The target is an endoribonuclease L-PSP domain-containing protein from Agaricomycetes.

Target sequence: MSTIEKLNTDKNGQHKHILSHATKIPGLIFLSGQTPVDVNGSVVPGGIKEHTVQCINNLGNVLEAAGSSWEKVVKVNVYLKNMDDFAQMNEIYSELLPTPKPARTCIQAAKLPNDVDVEIEAIATY

Starting minibinder: GEAELRFFRREYGRFEANAEKAMDGAFAKFGLSPEQQAAIRQNVRADMAQRRASLKRKVKAGKADVHHIQLIIQNLAQRLPARLERLSREALQ

In silico complex, binder last:
């Protein structure tokens, strides 16, 4: 019996089969980082606020497919193209995530896929 | 300012009213007992109240314009049906 489950959701954009949206093991879910793309893989219009919403929604779709929810997230990593976006990203992040907030790290990355301005990943229980 | 606060009050109030209707629909769909319904209402109402207070502070501080307010409210409304389904199924366990 396998103790590792790998899953995707059709609600999110697809990659060229280079990752699973999440990997489940007993007690934990590891979610792939989500960029601000729609179901077709196109970056949604707008700036950092709209992109933060989209990343959070994309992770939410994976959490739902994995039998979890944002309330069960234990760690978040936020990767910004430019740390000057920190305040605006946080204004969206703080309103959308449930309280109390999960543990978090936020760093500026040298470059993100498709040169996007934000990527967010998470680890959850279920 | 005052225009953003008026917009926030109207739109968040509409969201809260729609959430009440959504809860009624979920309770009927899953056949929840009065006690199960009360628990879910308390949970959802407390969450909406906490988020209302948080967003209101940002609006008063000039940190949330109409676009920001709409972006938050639309997202909360979009997520609510799935949350209600999950809470209802958990109550039936």
């Amino acid at each position: 019996m396998s103790t590792i489950e790998k899953l995707n959701t059709d609600k999110n954009g697809q990659h060229k089969h280079i990752l699973s949206h999440a990997t489940k093991i007993p007690g934990l879910i590891f979610l792939s980082g989500q960029t601000p793309v729609d179901v077709n893989g196109s970056v949604v219009p707008g700036g950092i606020k709209e992109h933060t919403v989209q990343c959070i929604n994309n992770l939410g779709n994976v959490l739902e497919a994995a039998g979890s929810s944002w309330e069960k997230v234990v760690k978040v990593n936020v990767y910004l193209k430019n740390m000057d976006d920190f305040a605006q990203m946080n204004e969206i992040y703080s309103e959308l995530l449930p309280t109390p907030k999960p543990a978090r790290t936020c760093i500026q990355a040298a470059k993100l896929p498709n040169d996007v301005d934000v990527e967010i990943e998470a680890i959850a229980t279920y | 300012g005052e225009a953003e606060l008026r917009f926030f009050r109207r739109e968040y109030g509409r969201f809260e009213a729609n959430a009440e209707k959504a809860m009624d629909g979920a309770f009927a769909k899953f056949g929840l007992s009065p006690e199960q319904q009360a628990a879910i209402r308390q949970n959802v109402r407390a969450d909406m109240a906490q988020r209302r207070a948080s967003l209101k502070r940002k609006v008063k501080a000039g940190k949330a314009d109409v676009h920001h307010i709409q972006l938050i409210i639309q997202n909360l409304a979009q997520r609510l049906p799935a949350r209600l389904e999950r809470l209802s199924r958990e109550a039936l366990q």

All structures and outcomes here are computed, so the verdicts reflect predictions and not measured affinities.

## Mutant 1: p.Lys63Tyr/p.Leu76Val

Binder Lys63, in a loop, only grazes target Lys49 and Glu91, while Leu76 on helix 3 brushes target Glu95 and Leu96. In silico, this mutant's affinity declines relative to the running best, here the starting design.

Tyr63 stays as peripheral as the lysine. Val76 keeps only a faint contact with target Leu96, and binder Arg79 loses its hydrogen bond to that residue's backbone. The shorter valine may loosen the local fit, but the pair cannot separate the two effects.

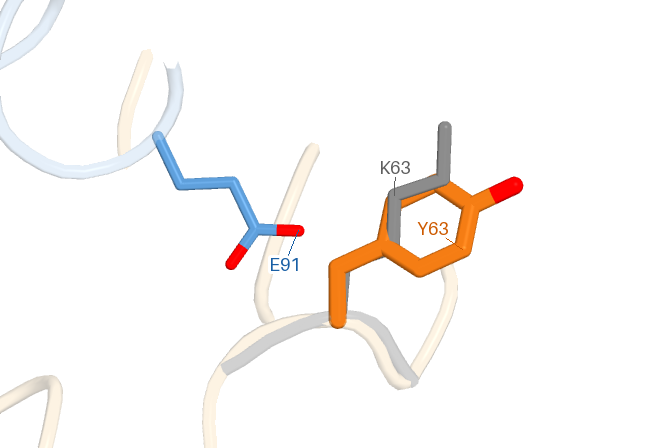
p.Lys63Tyr near target Glu91, with the old side chain in gray, the new one in orange and the target in blue. Throughout, dashed lines are the polar contacts of just the one model drawn; the description keeps to bonds found in a majority of the models.

## Mutant 2: p.Asp47Arg

Asp47, on binder helix 2, has no lasting contact with the target. The predicted affinity conferred by p.Asp47Arg trails that of the running best.

Arg47 does form a salt bridge with target Glu71. However, binder Gln50 lets go of target Thr99, and binder Ser54 and Leu55 lose their hold on target Glu95. The new ion pair probably shifts helix 2 away from more useful contacts.

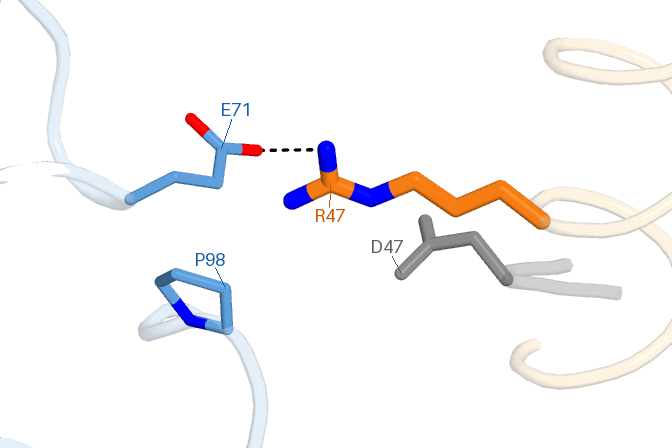
p.Asp47Arg with target Glu71 and Pro98.

## Mutant 3: p.Leu76Val

This time binder Leu76, at the edge of target Glu95 and Leu96, changes alone. As a result of p.Leu76Val, some modelled affinity toward the target is lost.

Val76 only skims target Leu96. On binder helix 2, Gln50 and Leu55 lose their packing, and Arg51 its hydrogen bond to the target Leu96 backbone. Leucine may help position the two helices, a job less suited to short, beta-branched valine.

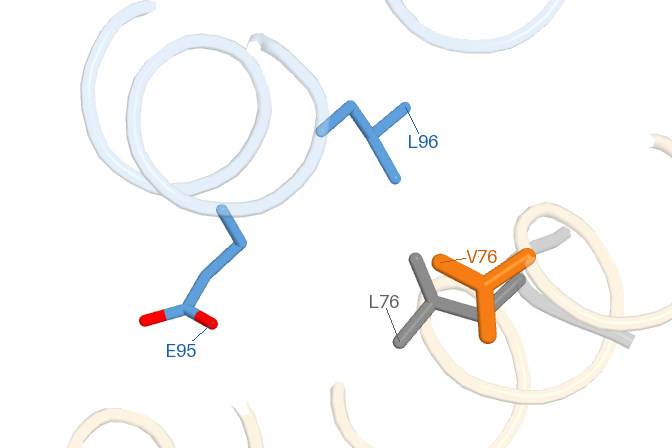
p.Leu76Val beside target Glu95 and Leu96.

## Mutant 4: p.Arg51Ile/p.Lys58Tyr

Both positions lie on binder helix 2. Arg51 hydrogen-bonds to the backbone of target Glu95 and Leu96. Lys58 hydrogen-bonds to target Ser94 and the Glu91 backbone, and lies against target Glu95 in a salt bridge. With p.Arg51Ile/p.Lys58Tyr in place, predicted binding falls sharply.

The mutant cannot be reliably placed on the target, so its contacts are unknown. Isoleucine's side chain cannot donate arginine's hydrogen bonds, and tyrosine may crowd its neighbours; either could contribute.

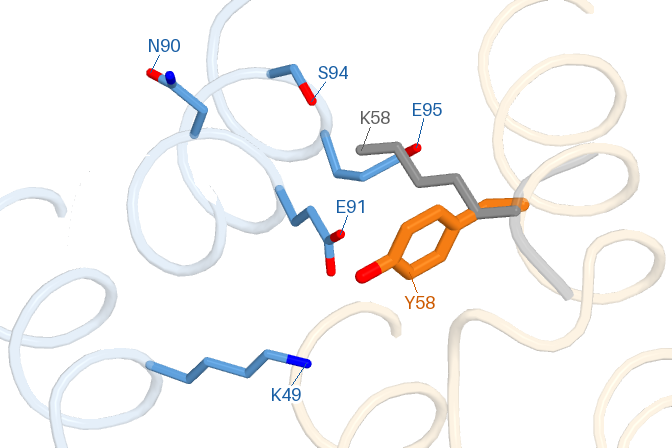
p.Lys58Tyr, with the mutant laid onto the earlier design's pose, among target Lys49, Asn90, Glu91, Ser94 and Glu95.

## Mutant 5: p.Arg51Lys/p.Glu90Tyr

Binder Arg51 holds the target backbone at Glu95 and Leu96, whereas Glu90 on helix 3 scarcely reaches target Lys72. In silico, this mutant's affinity drops far below that of the running best.

No dependable binding mode emerges. Lysine keeps the charge but lacks arginine's broad guanidinium group, which can bridge neighbouring carbonyls. That geometry may matter, although p.Glu90Tyr could also be responsible.

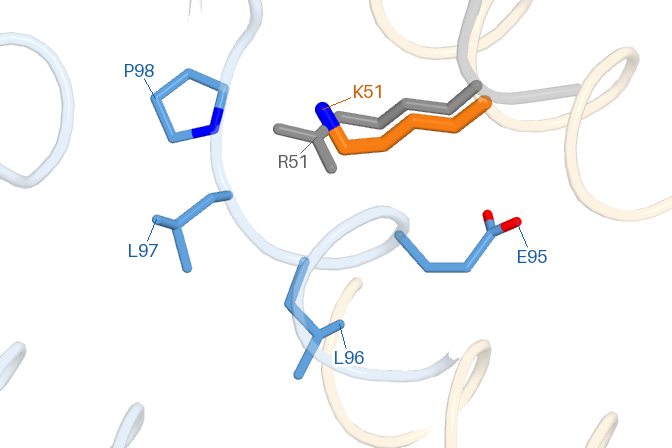
p.Arg51Lys alongside target Glu95, Leu96, Leu97 and Pro98.

## Mutant 6: p.Ile72Phe

Ile72, on binder helix 3, nestles against target Ile92, Glu95 and Leu96. The computed affinity conferred by p.Ile72Phe trails that of the running best by a wide margin.

The modelled complex is too uncertain to read contacts from. Phenylalanine is also hydrophobic, so shape is the likely problem: a large, rigid ring may not fit the space that isoleucine fills.

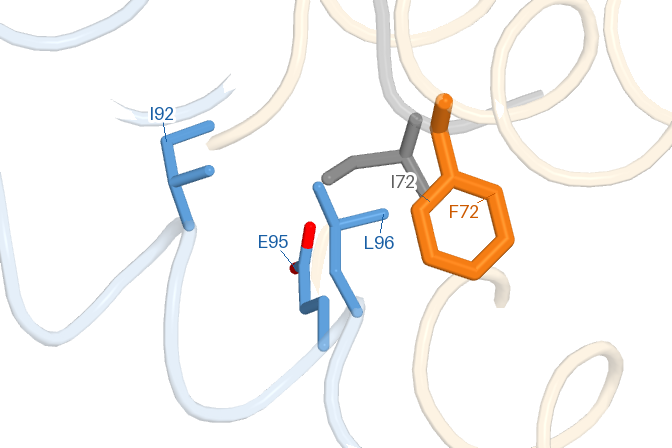
p.Ile72Phe with target Ile92, Glu95 and Leu96.

## Mutant 7: p.Gln50Tyr/p.Ala82Tyr

Gln50 on binder helix 2 rests on target Thr99, and Ala82 on helix 3 just reaches target Glu64. As a result of p.Gln50Tyr/p.Ala82Tyr, the binder is predicted to lose affinity.

Tyr82 gains packing against target Lys11 and Glu64, but Tyr50 hardly meets target Thr99, and binder His68 slips off target Ile92. The added contacts apparently fail to offset those losses, though neither tyrosine can be blamed alone.

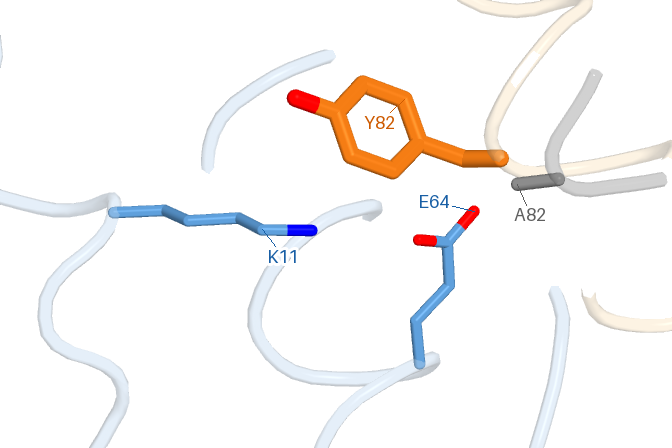
p.Ala82Tyr next to target Lys11 and Glu64.

## Mutant 8: p.Leu71Val/p.Asn75Arg

On binder helix 3, Leu71 lies across target Lys49, Glu50 and Val53, while Asn75 hydrogen-bonds to target Asn57 and leans on target Leu96. With p.Leu71Val/p.Asn75Arg in place, expected binding falls steeply.

There is no trustworthy pose to inspect. Valine may be too short to replace leucine's packing, and arginine may put a charge against a largely nonpolar patch. This mutant cannot distinguish those explanations.

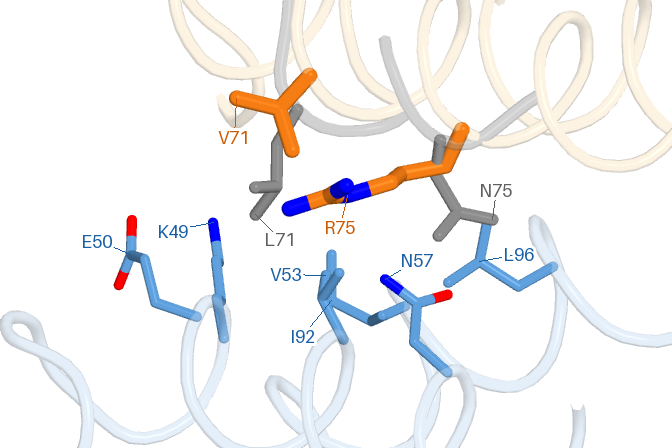
p.Leu71Val/p.Asn75Arg among target Lys49, Glu50, Val53, Asn57, Ile92 and Leu96.

## Mutant 9: p.Lys63His

Binder Lys63 makes only glancing contact with target Lys49 and Glu91 from its loop. In silico, the p.Lys63His mutant's affinity is on par with the running best.

His63 has no persistent target contact, and binder His68 loses its packing against target Ile92 without an evident cost. The lysine seems to contribute little, but with no gain from histidine it stays.

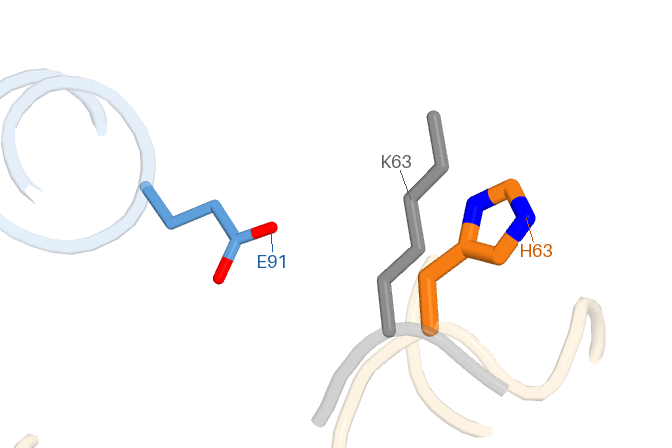
p.Lys63His shown with target Glu91.

## Mutant 10: p.Leu55Asn

Leu55, on binder helix 2, presses against target Glu95. The predicted affinity conferred by p.Leu55Asn lags far behind that of the running best.

The binder's placement becomes uncertain, and here a single substitution is responsible. Asparagine is shorter, polar and less comfortable in a helix. Leucine plausibly covers the nonpolar stem of the target glutamate while also supporting the binder's own fold.

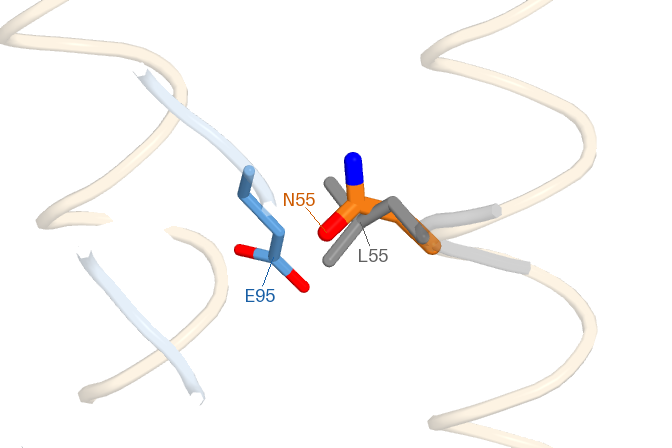
p.Leu55Asn beside target Glu95.

## Mutant 11: p.Lys63Asn

Here a small neutral side chain replaces binder Lys63, on the fringe of target Lys49 and Glu91. As a result of p.Lys63Asn, computed affinity is neither appreciably gained nor lost.

Asn63 brushes target Glu91 and nothing more. Together with the histidine result, this suggests that the loop needs no positive charge here. The starting design remains the running best.

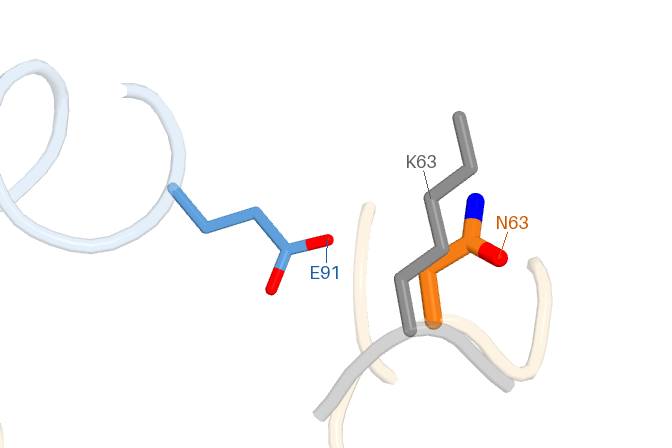
p.Lys63Asn near target Glu91.

## Mutant 12: p.Ile72Met

A flexible, unbranched side chain replaces binder Ile72, which sits against target Ile92, Glu95 and Leu96. With p.Ile72Met in place, modelled binding falls.

The drop is milder than with phenylalanine, but again no reliable arrangement is found. Methionine may adapt better than a ring while still failing to reproduce isoleucine's compact shape. Hydrophobicity alone appears insufficient at this position.

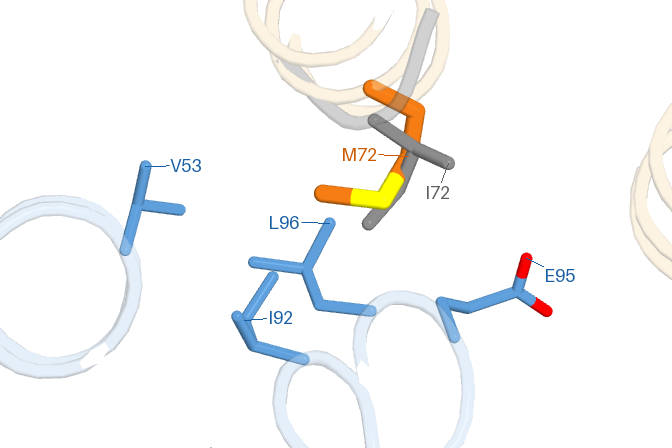
p.Ile72Met with target Val53, Ile92, Glu95 and Leu96.

## Mutant 13: p.Lys58Ser

Lys58 on binder helix 2 hydrogen-bonds to target Ser94 and the Glu91 backbone, and both packs and pairs charges with target Glu95. In silico, the p.Lys58Ser mutant's affinity improves over the running best.

Ser58 simply hydrogen-bonds to target Glu95, so the contacts alone do not explain the gain. Perhaps immobilizing and desolvating a long lysine costs more than its interactions repay. The substitution is carried forward into the new running best.

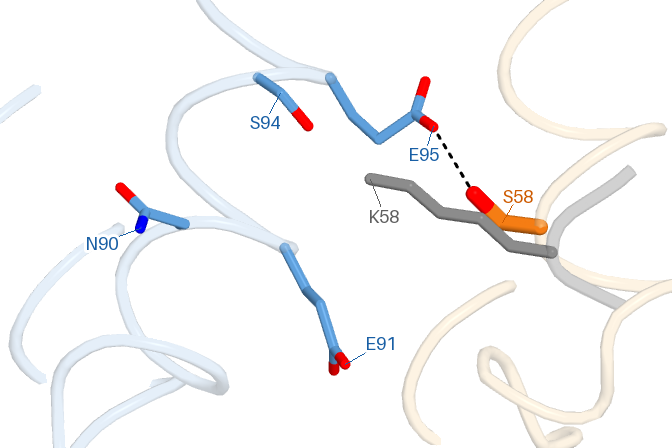
p.Lys58Ser among target Asn90, Glu91, Ser94 and Glu95.

## Mutant 14: p.Ala82Ser

Ala82, on binder helix 3, is in marginal contact with target Glu64. The expected affinity conferred by p.Ala82Ser roughly equals that of the running best.

Ser82 remains just as marginal, and its hydroxyl picks up no hydrogen bond to the target. The change is probably too small to matter at this edge, and alanine is retained.

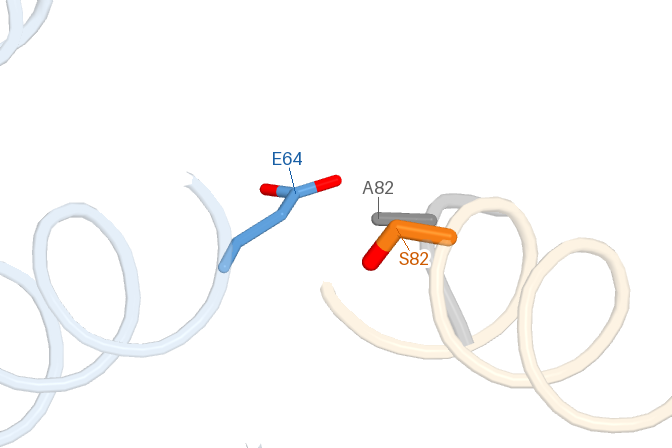
p.Ala82Ser next to target Glu64.

## Mutant 15: p.Leu55Asn/p.Lys63Tyr

In the running best, binder Leu55 lies against target Glu95 and also hydrogen-bonds to it through its own backbone. Binder Lys63 still skirts target Lys49 and Glu91. As a result of p.Leu55Asn/p.Lys63Tyr, a great deal of predicted affinity is lost.

The complex cannot be modelled with confidence. Since p.Leu55Asn alone causes a large drop in the starting design, it is the likelier cause, and Ser58 does not rescue the pair.

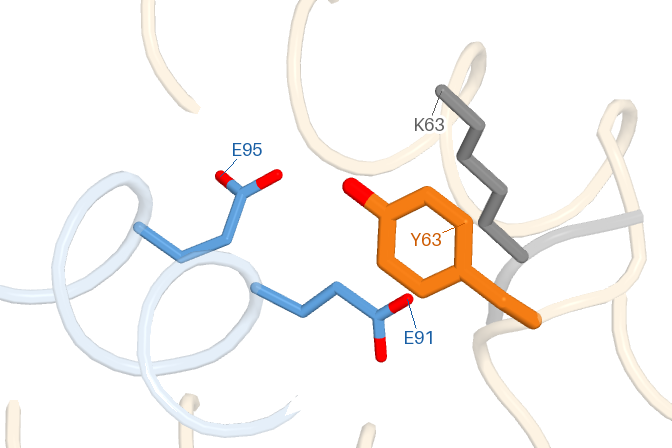
p.Lys63Tyr with target Glu91 and Glu95.

## Mutant 16: p.Asn75Tyr/p.Arg83Lys

On binder helix 3, Asn75 hydrogen-bonds to target Asn57 and contacts target Leu96, while Arg83 only grazes target Glu71. With p.Asn75Tyr/p.Arg83Lys in place, predicted binding rises far above the running best.

Tyr75 spreads over target Val53, Ile56, Asn57 and Leu96. Binder Gln78 now hydrogen-bonds to target Asn57, and binder Arg79 gains a hydrogen bond to the target Gly60 backbone and a salt bridge with target Glu64. Binder Lys83 stays peripheral. The ring covering a mostly nonpolar patch is the likelier source of the gain, although neither substitution is tested alone. Both are kept.

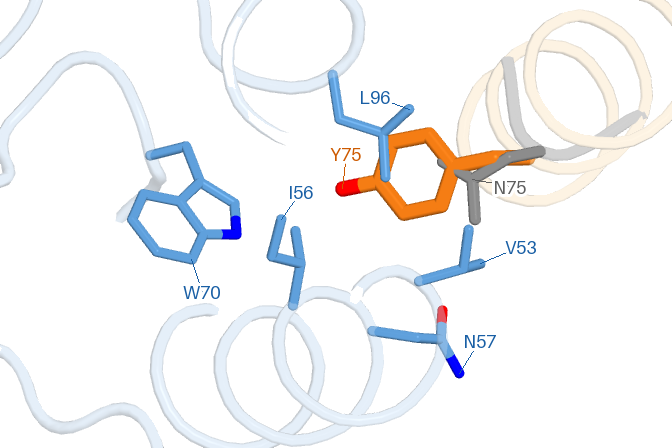
p.Asn75Tyr among target Val53, Ile56, Asn57, Trp70 and Leu96.

## What the predictions favor

The best design overall is mutant 16, which carries p.Lys58Ser/p.Asn75Tyr/p.Arg83Lys and is predicted to bind far better than the start.

Final sequence: GEAELRFFRREYGRFEANAEKAMDGAFAKFGLSPEQQAAIRQNVRADMAQRRASLKRSVKAGKADVHHIQLIIQYLAQRLPAKLERLSREALQ

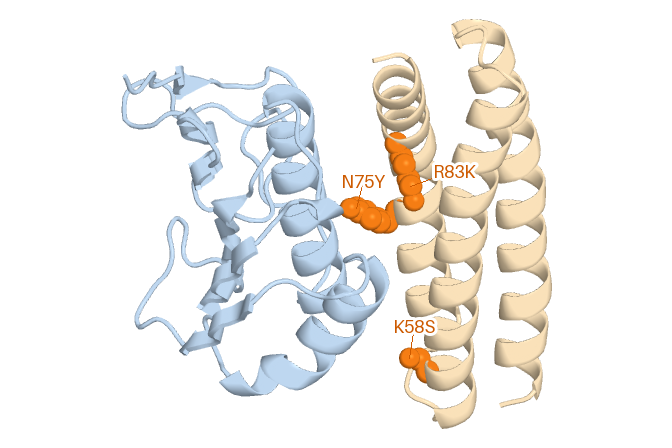
The final complex, with the target in pale blue, the binder in pale orange and side chains that differ from the start as orange spheres.

The predictions favor a closely fitted, largely nonpolar face on binder helix 3: compact Ile72 against target Ile92, Glu95 and Leu96, aromatic Tyr75 over target Val53, Ile56 and Leu96, and Leu71 along target Lys49 and Glu50. Polar contacts flank it. Binder His67 and His68 hydrogen-bond to target Glu50 and Lys49, and binder Gln78 and Arg79 to target Asn57. Binder Arg79, Arg86 and Glu90 form salt bridges with target Glu64, Glu71 and Lys72, respectively, although these flanking positions are mostly untested.

On binder helix 2, the models favor hydrophobic Leu55 and small, polar Ser58 around target Glu95, alongside Ser54. Arg51 is probably worth keeping for its grip on the target backbone, though it is only ever changed with a second substitution. Binder positions 63 and 82 offer no gain with the residues tried.

The predictions argue against asparagine at binder position 55, phenylalanine or methionine at 72, valine at 76, and new peripheral contacts, such as that of Arg47, that come at the expense of existing packing.